# Nanobody design against a Uma2 family endonuclease from Acidobacteriota

Target sequence: MATATPLPISVSEYLHTSYRPDCDYVDGIIEERNLGELDHAAMQGALMQWFSQHAREWGIHVYPEIRVQVSSTRFRIADICLVSRQAPREQIIQTPPVAVIEILSPEDRRPRYAQRLDDYRHMGVKHIWVIDPATRKGFDCSSRDWIETSHFVVSGSPVHLDLAALFAAIDEDHAR

Starting nanobody, numbered sequentially along the chain: EVQLVESGGGLVQAGGSLRLSCVASGITISDDTMAWYRQPPGNERDWVATITDKGTNYADSVKGRFTVSRDNAKNTLYLQMNSLEPEDTATYYCWDNDSEIWGQGTLVTVSS

Folding the sequences together gives this model.
């Protein structure tokens, strides 16, 4: 390789380029995402089903796999975003969603995730939830600590998630 | 009643400056995530700038020309707009992400 570092890609170039699969963008660098596996997909589907059935009542939209502009030069592809129905309609999320939910894959590690979660915090997201399908644990990561919990709530809102009930629903669906 | 009221819009020549204000009543905005959006004639609302308790972010098209700030004593969000271009012509809205409310908008027209 003639150079140690490829030339940075501008924000404009990133936004006008199609990537397959969709990619994060971090300060000029395209970052590929882990490929989905069954446990990740099942959890994502269950979350979509849970939130979609309450979305109108709770005043939210639920969006999977959506591009979030977390800073002027950083974009993350969120697994699930909960967005207020009062919020602006944006093709790329630029004002903080009500909540971001991230689902770990086998390749993900907590130190590797630190910057991604910090990006959401710096953007102003108040509720950042991380779910690990492998261990069936959930974490409130809204602060820098990973606070284990099985019950997630949005302050001052009916929006909530009971993790045990969610896994029970997945298990029932997969049972013979 | 919770309200956001924008002001400071008007007609300005290209290269000029304006400062927009968004005065909040019924809420305190000091640590809220807030944003400016603009709606050009016949178009969708576009994001302009965001301020959080940790900093500010700007759309690529306004970076270096616009500055978002707030004055907690006056419960007011500001957008300082410099080096205005005709493409900046729009109705400008403030949005309080924490309270989930919009202001009514203030019109900025930039003539060449």

All structures and binding effects here came from computed models of the complex, and none was measured.

## T50I and T52N

The first mutant changed two CDR2 threonines. Binder T50 had only grazed target Q94, and binder T52 had made similarly faint contact with target H122 and M123.

With T50I and T52N, the predicted affinity for the target rose, and this mutant became the incumbent. I50 rested against target T95, while N52 hydrogen-bonded to the backbone of target H122 and M123. Binder Y37 also picked up T95 as W95 let go of it, and binder N57 traded its contact with target S71 and its backbone bond to S72 for simple packing against S72. The longer side chains probably bridged gaps that threonine could not, though their shares of the gain were not separated.

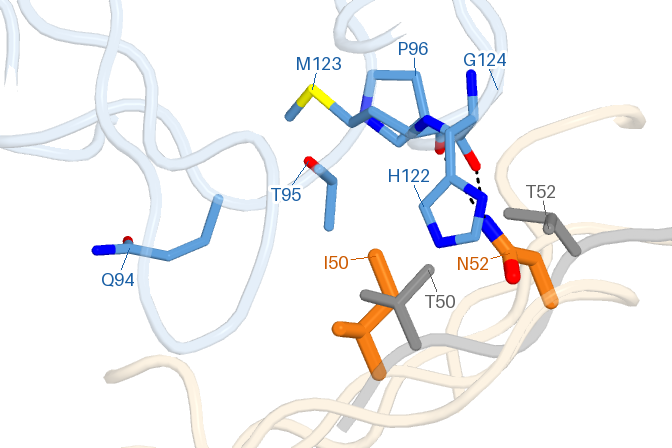
T52N and T50I near target Q94, T95, H122 and M123, with old side chains in gray, new ones in orange and target residues in blue. Here and below, any dashes link polar atoms that lie close in one sampled model; a bond that most other predictions lack is treated as absent in the text.

## D32N and I50T

Binder D32, in CDR1, had no lasting contact with the target, and I50 lay against target T95.

The D32N/I50T variant gained affinity in the model and took over as the incumbent. N32 made no lasting contact either, and T50 only brushed target Q94 and T95. Binder N57 gave up its packing against target S72, but regained S71 and hydrogen-bonded to both the backbone and side chain of S72. That rearrangement may have helped, as may the loss of a negative charge, but the contacts at the changed positions did not explain the gain.

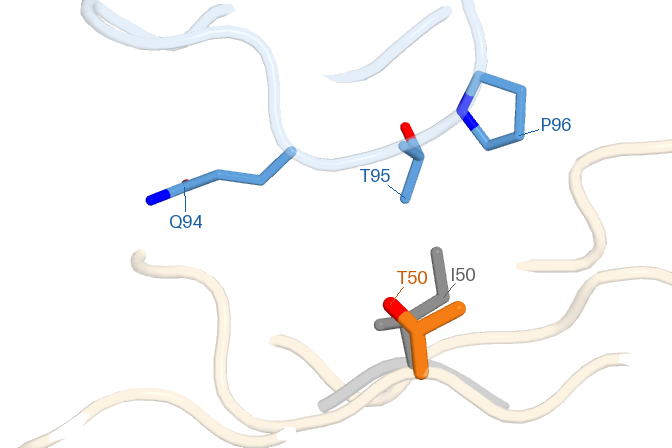
I50T beside target Q94, T95 and P96.

## N52V and Y58H

In CDR2, binder N52 bonded to the backbone of target H122 and M123, and the backbone of binder Y58 bonded to target S72.

This variant was predicted to be a much weaker binder than the incumbent. V52 hardly reached H122 and M123, H58 had no stable contact, and N57 lost its bond to the S72 side chain. Valine has no polar group to replace the asparagine amide, so a loss of hydrogen bonds at both sites was the likely cause.

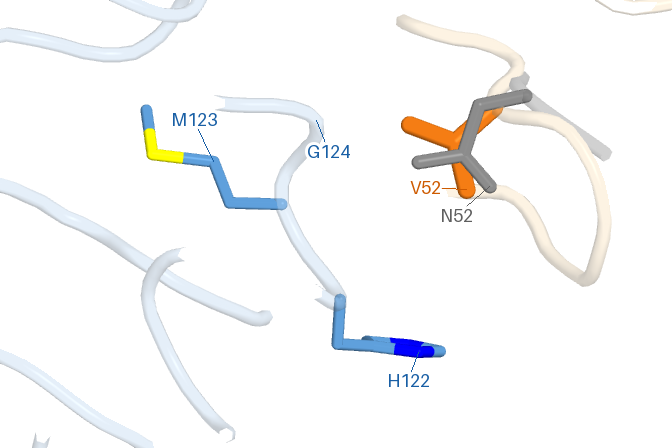
N52V next to target H122, M123 and G124.

## N52R and D98F

This mutant replaced binder N52, with its bonds to the target H122 and M123 backbone, and CDR3 residue D98, which formed a salt bridge with target K126.

When both changes were applied, predicted binding went down sharply, and the complex could no longer be modelled reliably. Arginine may have been too long for a site that suited asparagine, and phenylalanine offered the lysine no opposing charge.

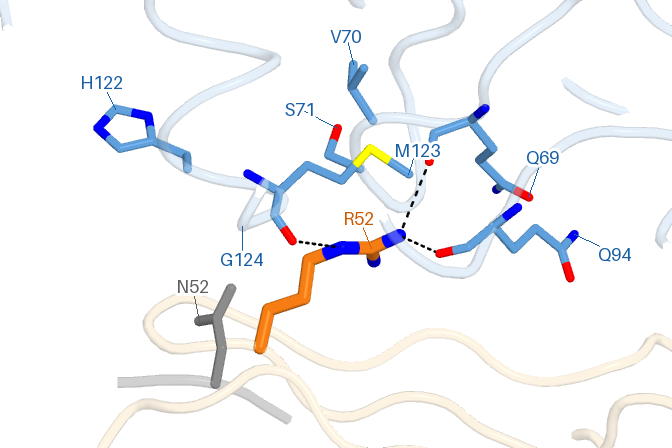
N52R among target Q69, S71, Q94, H122 and M123.

## Y58D and W95Y

Binder Y58 made its backbone bond to target S72, while W95 in CDR3 lay across target Q86, A87 and P88.

In predicted binding, the Y58D/W95Y variant was impaired. D58 had no persistent contact, and Y95 merely skimmed target Q86, A87 and T95, although binder E100 gained packing against target S84. Tyrosine's smaller ring probably covered this loop less well than tryptophan. Both histidine and aspartate at 58 had lost a bond made by the backbone, hinting that the tyrosine helped position the chain.

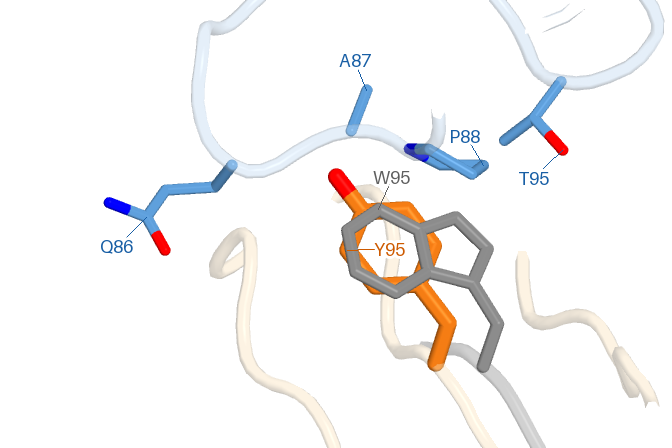
W95Y against target Q86, A87, P88 and T95.

## T50H and N57K

Binder T50 sat lightly on target Q94 and T95. Binder N57, also in CDR2, touched target S71 and hydrogen-bonded to S72.

With T50H and N57K, the modelled affinity fell. Yet H50 made contact with T95, and K57 reached the backbone of target Q69 and Q94 while lying along S71 and S72. The bonds from position 57 to S72 were gone, and burying a polar histidine may have carried a cost, but the contacts gave no clear explanation.

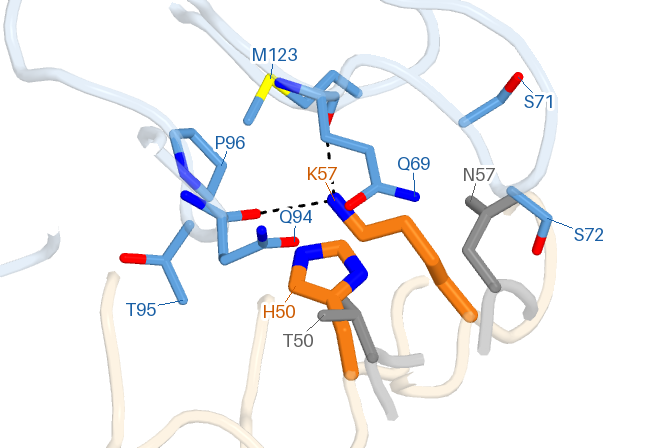
N57K and T50H near target Q69, S71, S72, Q94 and T95.

## T50I and N57R

The same two binder residues were changed again: T50, in faint contact with target Q94 and T95, and N57, which engaged target S71 and S72.

The T50I/N57R variant gained predicted affinity and became the incumbent, keeping N32 and N52. I50 again settled against T95. R57 ran along S71 and S72 and bonded to the backbone of target Q69 and Q94, as lysine had, but also to the Q94 side chain. Binder E100 added packing against target S84. Arginine's guanidinium group can donate hydrogen bonds in several directions, which plausibly suited this polar patch, though its effect was not isolated from that of I50.

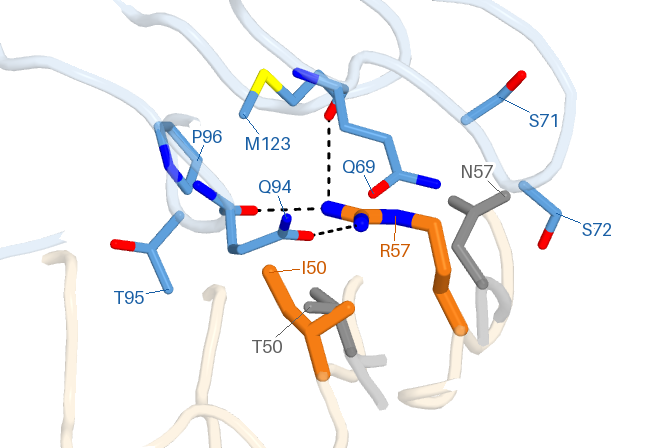
N57R and T50I beside target Q69, S71, S72, Q94 and T95.

## I50V and R57L

Binder I50 contacted target T95, and R57 bonded to target Q69 and Q94 while resting on S71 and S72.

This variant was computed to bind more weakly than the incumbent. V50 still touched T95, binder Y37 gained a hydrogen bond to it, and L57 lay against Q69, S71 and S72. Leucine could make none of arginine's hydrogen bonds, however, so position 57 was the likelier source of the loss.

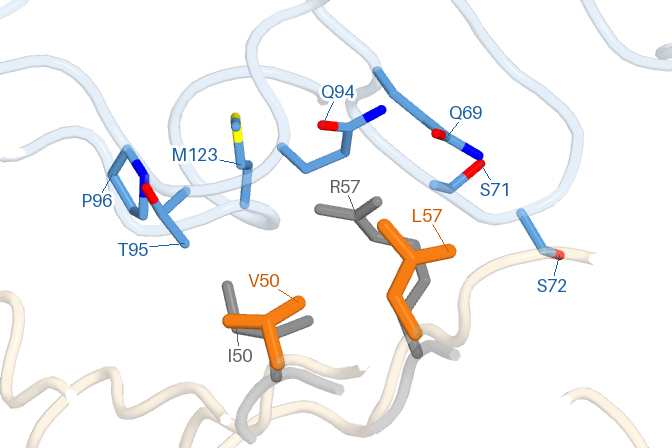
R57L and I50V near target Q69, S71, S72 and T95.

## D98G and E100P

Of these two CDR3 acids, D98 paired with target K126, and E100 touched and hydrogen-bonded to target S84.

Once D98G and E100P were introduced, predicted binding dropped steeply, with no trustworthy placement of the binder. Neither new side chain could supply those polar interactions. Flexible glycine and rigid proline may also have reshaped the loop.

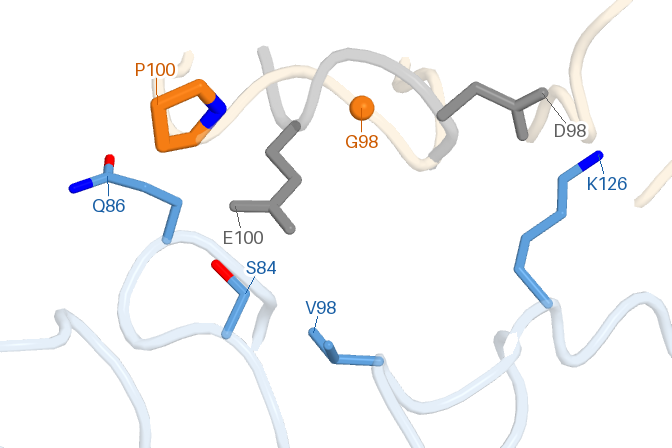
E100P and D98G laid onto the earlier design's pose, near target S84, Q86, V98 and K126.

## N97L and D98R

Binder N97, in CDR3, rested on target P96 and bonded to its backbone, next to the salt bridge between binder D98 and target K126.

Binding-wise, the N97L/D98R variant was predicted to be badly impaired, and its position on the target was uncertain. Leucine could not replace the amide's hydrogen bond, and arginine would have put a positive charge opposite the lysine.

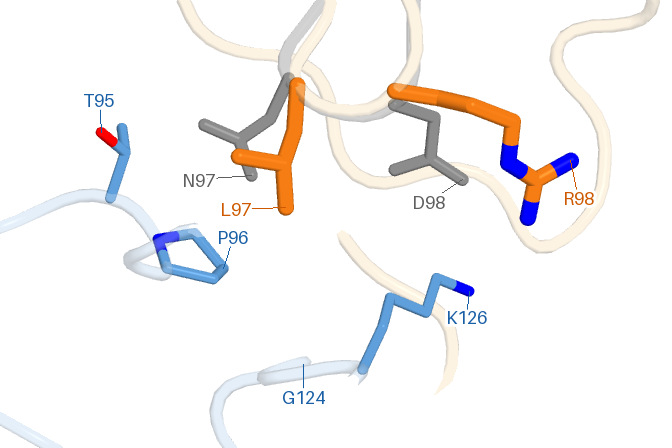
N97L and D98R laid onto the earlier design's pose, beside target T95, P96 and K126.

## T33L and R57H

Binder T33, in CDR1, touched target P96, while R57 spanned target Q69, S71, S72 and Q94.

With T33L and R57H, the computed affinity fell a long way, and no dependable complex emerged. Histidine was probably too short to reproduce arginine's bonds, and leucine may have crowded P96.

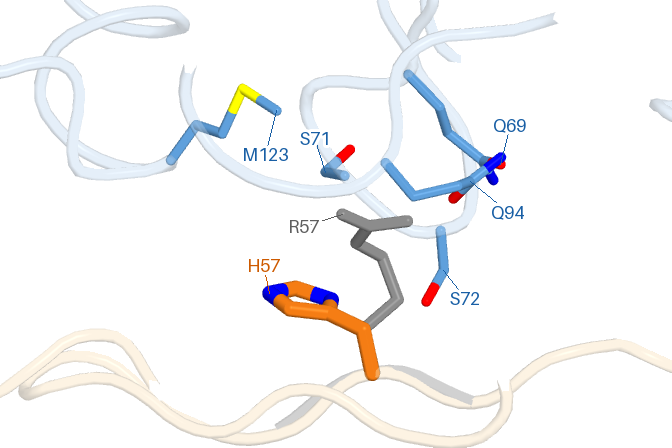
R57H laid onto the earlier design's pose, near target Q69, S71, S72 and Q94.

## T33F and N97Y

Binder T33 and N97 both lay against target P96, with N97 also bonding to its backbone.

The T33F/N97Y variant lost a great deal of predicted affinity and had no well-defined binding mode. Aromatic rings often stack well on proline, but two of them probably needed more room than these small residues had occupied.

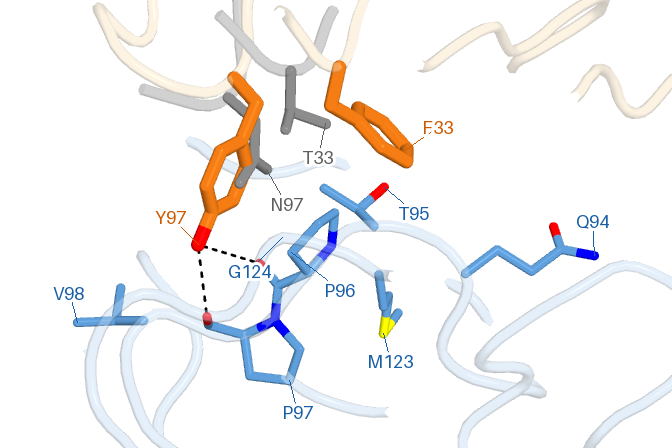
N97Y and T33F around target T95, P96, P97 and V98.

## I50R and K54G

In CDR2, binder I50 sat against target T95 and K54 against target H122.

This variant was modelled as a far weaker binder than the incumbent, and its docking was unreliable. Arginine may have forced a long, charged group into a spot that had accepted smaller, neutral ones, while glycine left no side chain to meet H122.

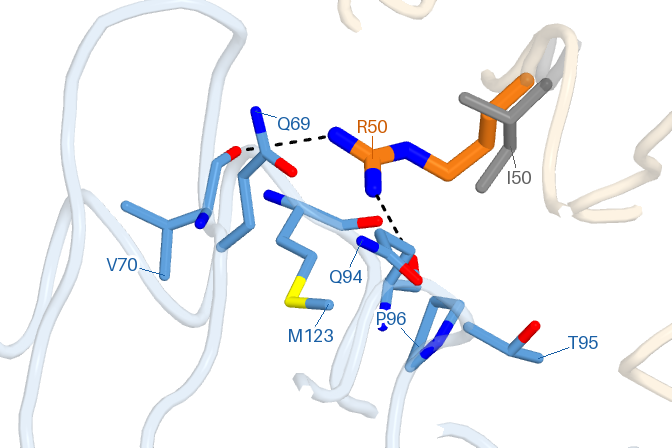
I50R among target Q69, Q94, T95 and P96.

## N97M and D98E

Binder N97 held the backbone of target P96, and D98 paired with target K126.

When N97M and D98E were made, predicted binding went down heavily, leaving no credible arrangement of the complex. Keeping the negative charge was not enough to preserve this pair. Glutamate's extra length may have spoiled the salt bridge, or methionine's lack of an amide may have been responsible by itself.

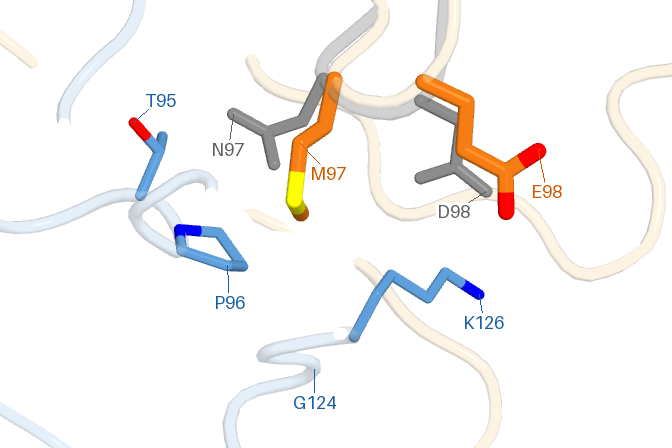
N97M and D98E laid onto the earlier design's pose, near target P96, G124 and K126.

## N52S and W95R

Binder N52 bonded to the backbone of target H122 and M123, and W95 covered target Q86 and A87.

The N52S/W95R variant was severely impaired in predicted binding and could not be placed with confidence. Serine, like the original threonine, was probably too short for those backbone bonds, and arginine exchanged a broad ring for a flexible, charged chain.

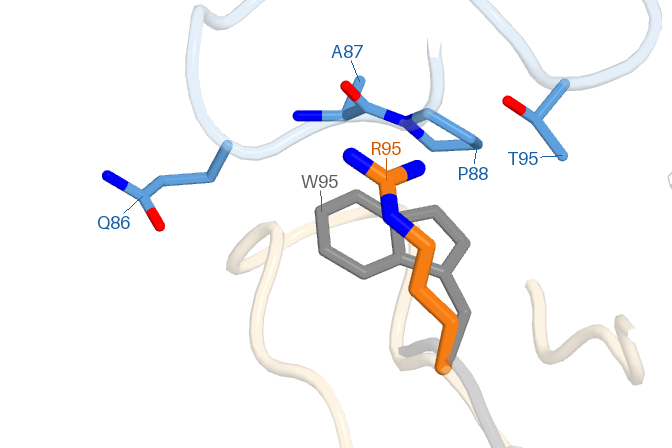
W95R laid onto the earlier design's pose, beside target Q86, A87 and P88.

## D98L and E100I

Binder D98 and E100 tied CDR3 to target K126 and S84, respectively.

With D98L and E100I, the predicted affinity fell sharply, and the model offered no convincing complex. Hydrophobic side chains could form neither the salt bridge nor the hydrogen bond, which suggested that this stretch needed more than filled space.

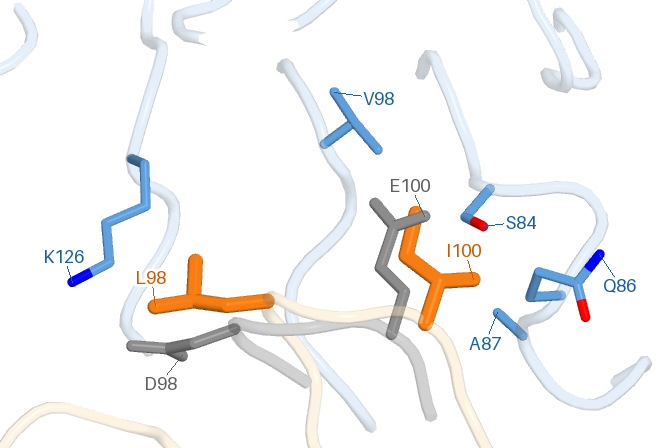
E100I and D98L laid onto the earlier design's pose, near target S84, V98 and K126.

## K54L and W95Y

Binder K54 leaned on target H122, and W95 on target Q86 and A87.

The K54L/W95Y variant lost much of its modelled affinity, and the binder took up a different pose. L54 now met target Q69, S71, S72 and Q94, while Y95 had no lasting contact. Weakening two separate anchors may have let the nanobody shift, so the new leucine contacts were no sign of a better fit.

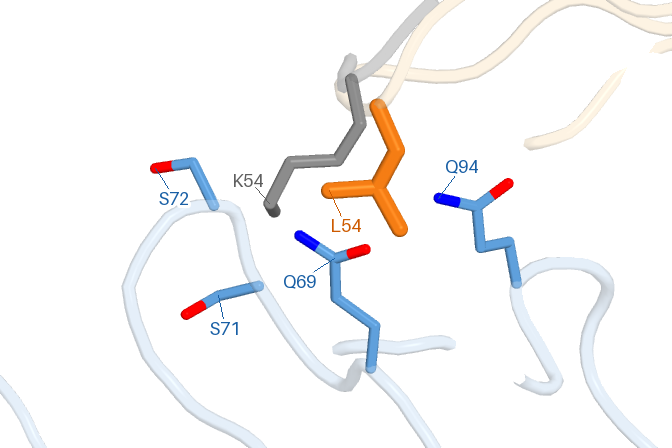
K54L with the old binder laid onto the new pose, beside target Q69, S71, S72 and Q94.

## A35D and W95F

Binder A35, in CDR1, made only glancing contact with target T95, and W95 rested on target Q86 and A87.

This variant was predicted to be a much weaker binder than the incumbent, with no reliable orientation on the target. Aspartate may have buried an unpaired charge near T95, and phenylalanine, like tyrosine, offered less surface than tryptophan.

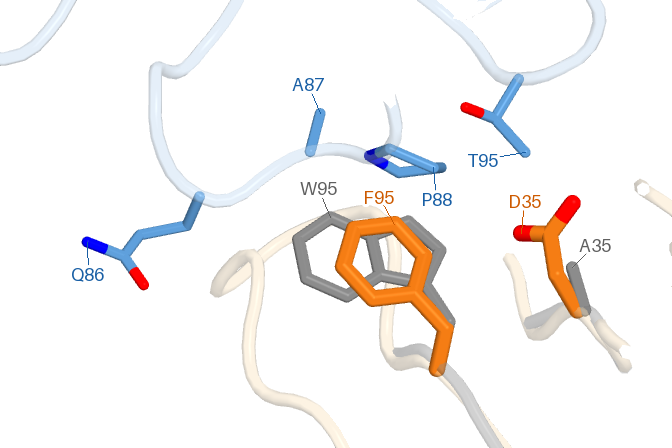
W95F and A35D laid onto the earlier design's pose, near target Q86, A87, P88 and T95.

## What the target wants from a binder

The best design was the T50I/N57R mutant, which differed from the start by D32N, T50I, T52N and N57R. It had a confidently modelled interface and was predicted to bind far better than the starting nanobody.

Final sequence: EVQLVESGGGLVQAGGSLRLSCVASGITISDNTMAWYRQPPGNERDWVAIINDKGTRYADSVKGRFTVSRDNAKNTLYLQMNSLEPEDTATYYCWDNDSEIWGQGTLVTVSS

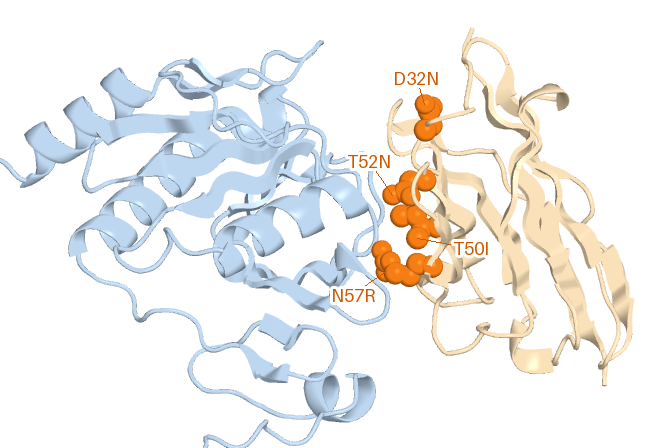
The whole final complex, with the target in pale blue, the binder in pale orange and the side chains that differ from the start as orange spheres.

In CDR2, the predictions favored polar side chains able to reach the target's backbone: N52 for target H122 and M123, and R57 for target Q69 and Q94. They also favored keeping K54 against target H122, and Y58, although its bond was not among the final contacts. Position 50, facing target T95, suited a modest, neutral residue, with isoleucine or threonine each appearing in an improved design.

Elsewhere, the models favored the original residues: compact T33 and N97 at target P96, the broad W95 ring over target Q86 and A87, D98 opposite target K126, and E100 at target S84. The untouched framework contributed too, with Y37 meeting target P88, E90 and T95, E44 pairing with target R89, W47 touching target Q94, and W102 engaging target Q86 and P88.

The predictions argued against bulky groups around target P96, new charges near target T95, smaller rings at binder position 95, and hydrophobic replacements for the binder's hydrogen-bonding or salt-bridging residues. Every mutant carried two changes, so these preferences were inferred from pairs and remain less certain for any single residue.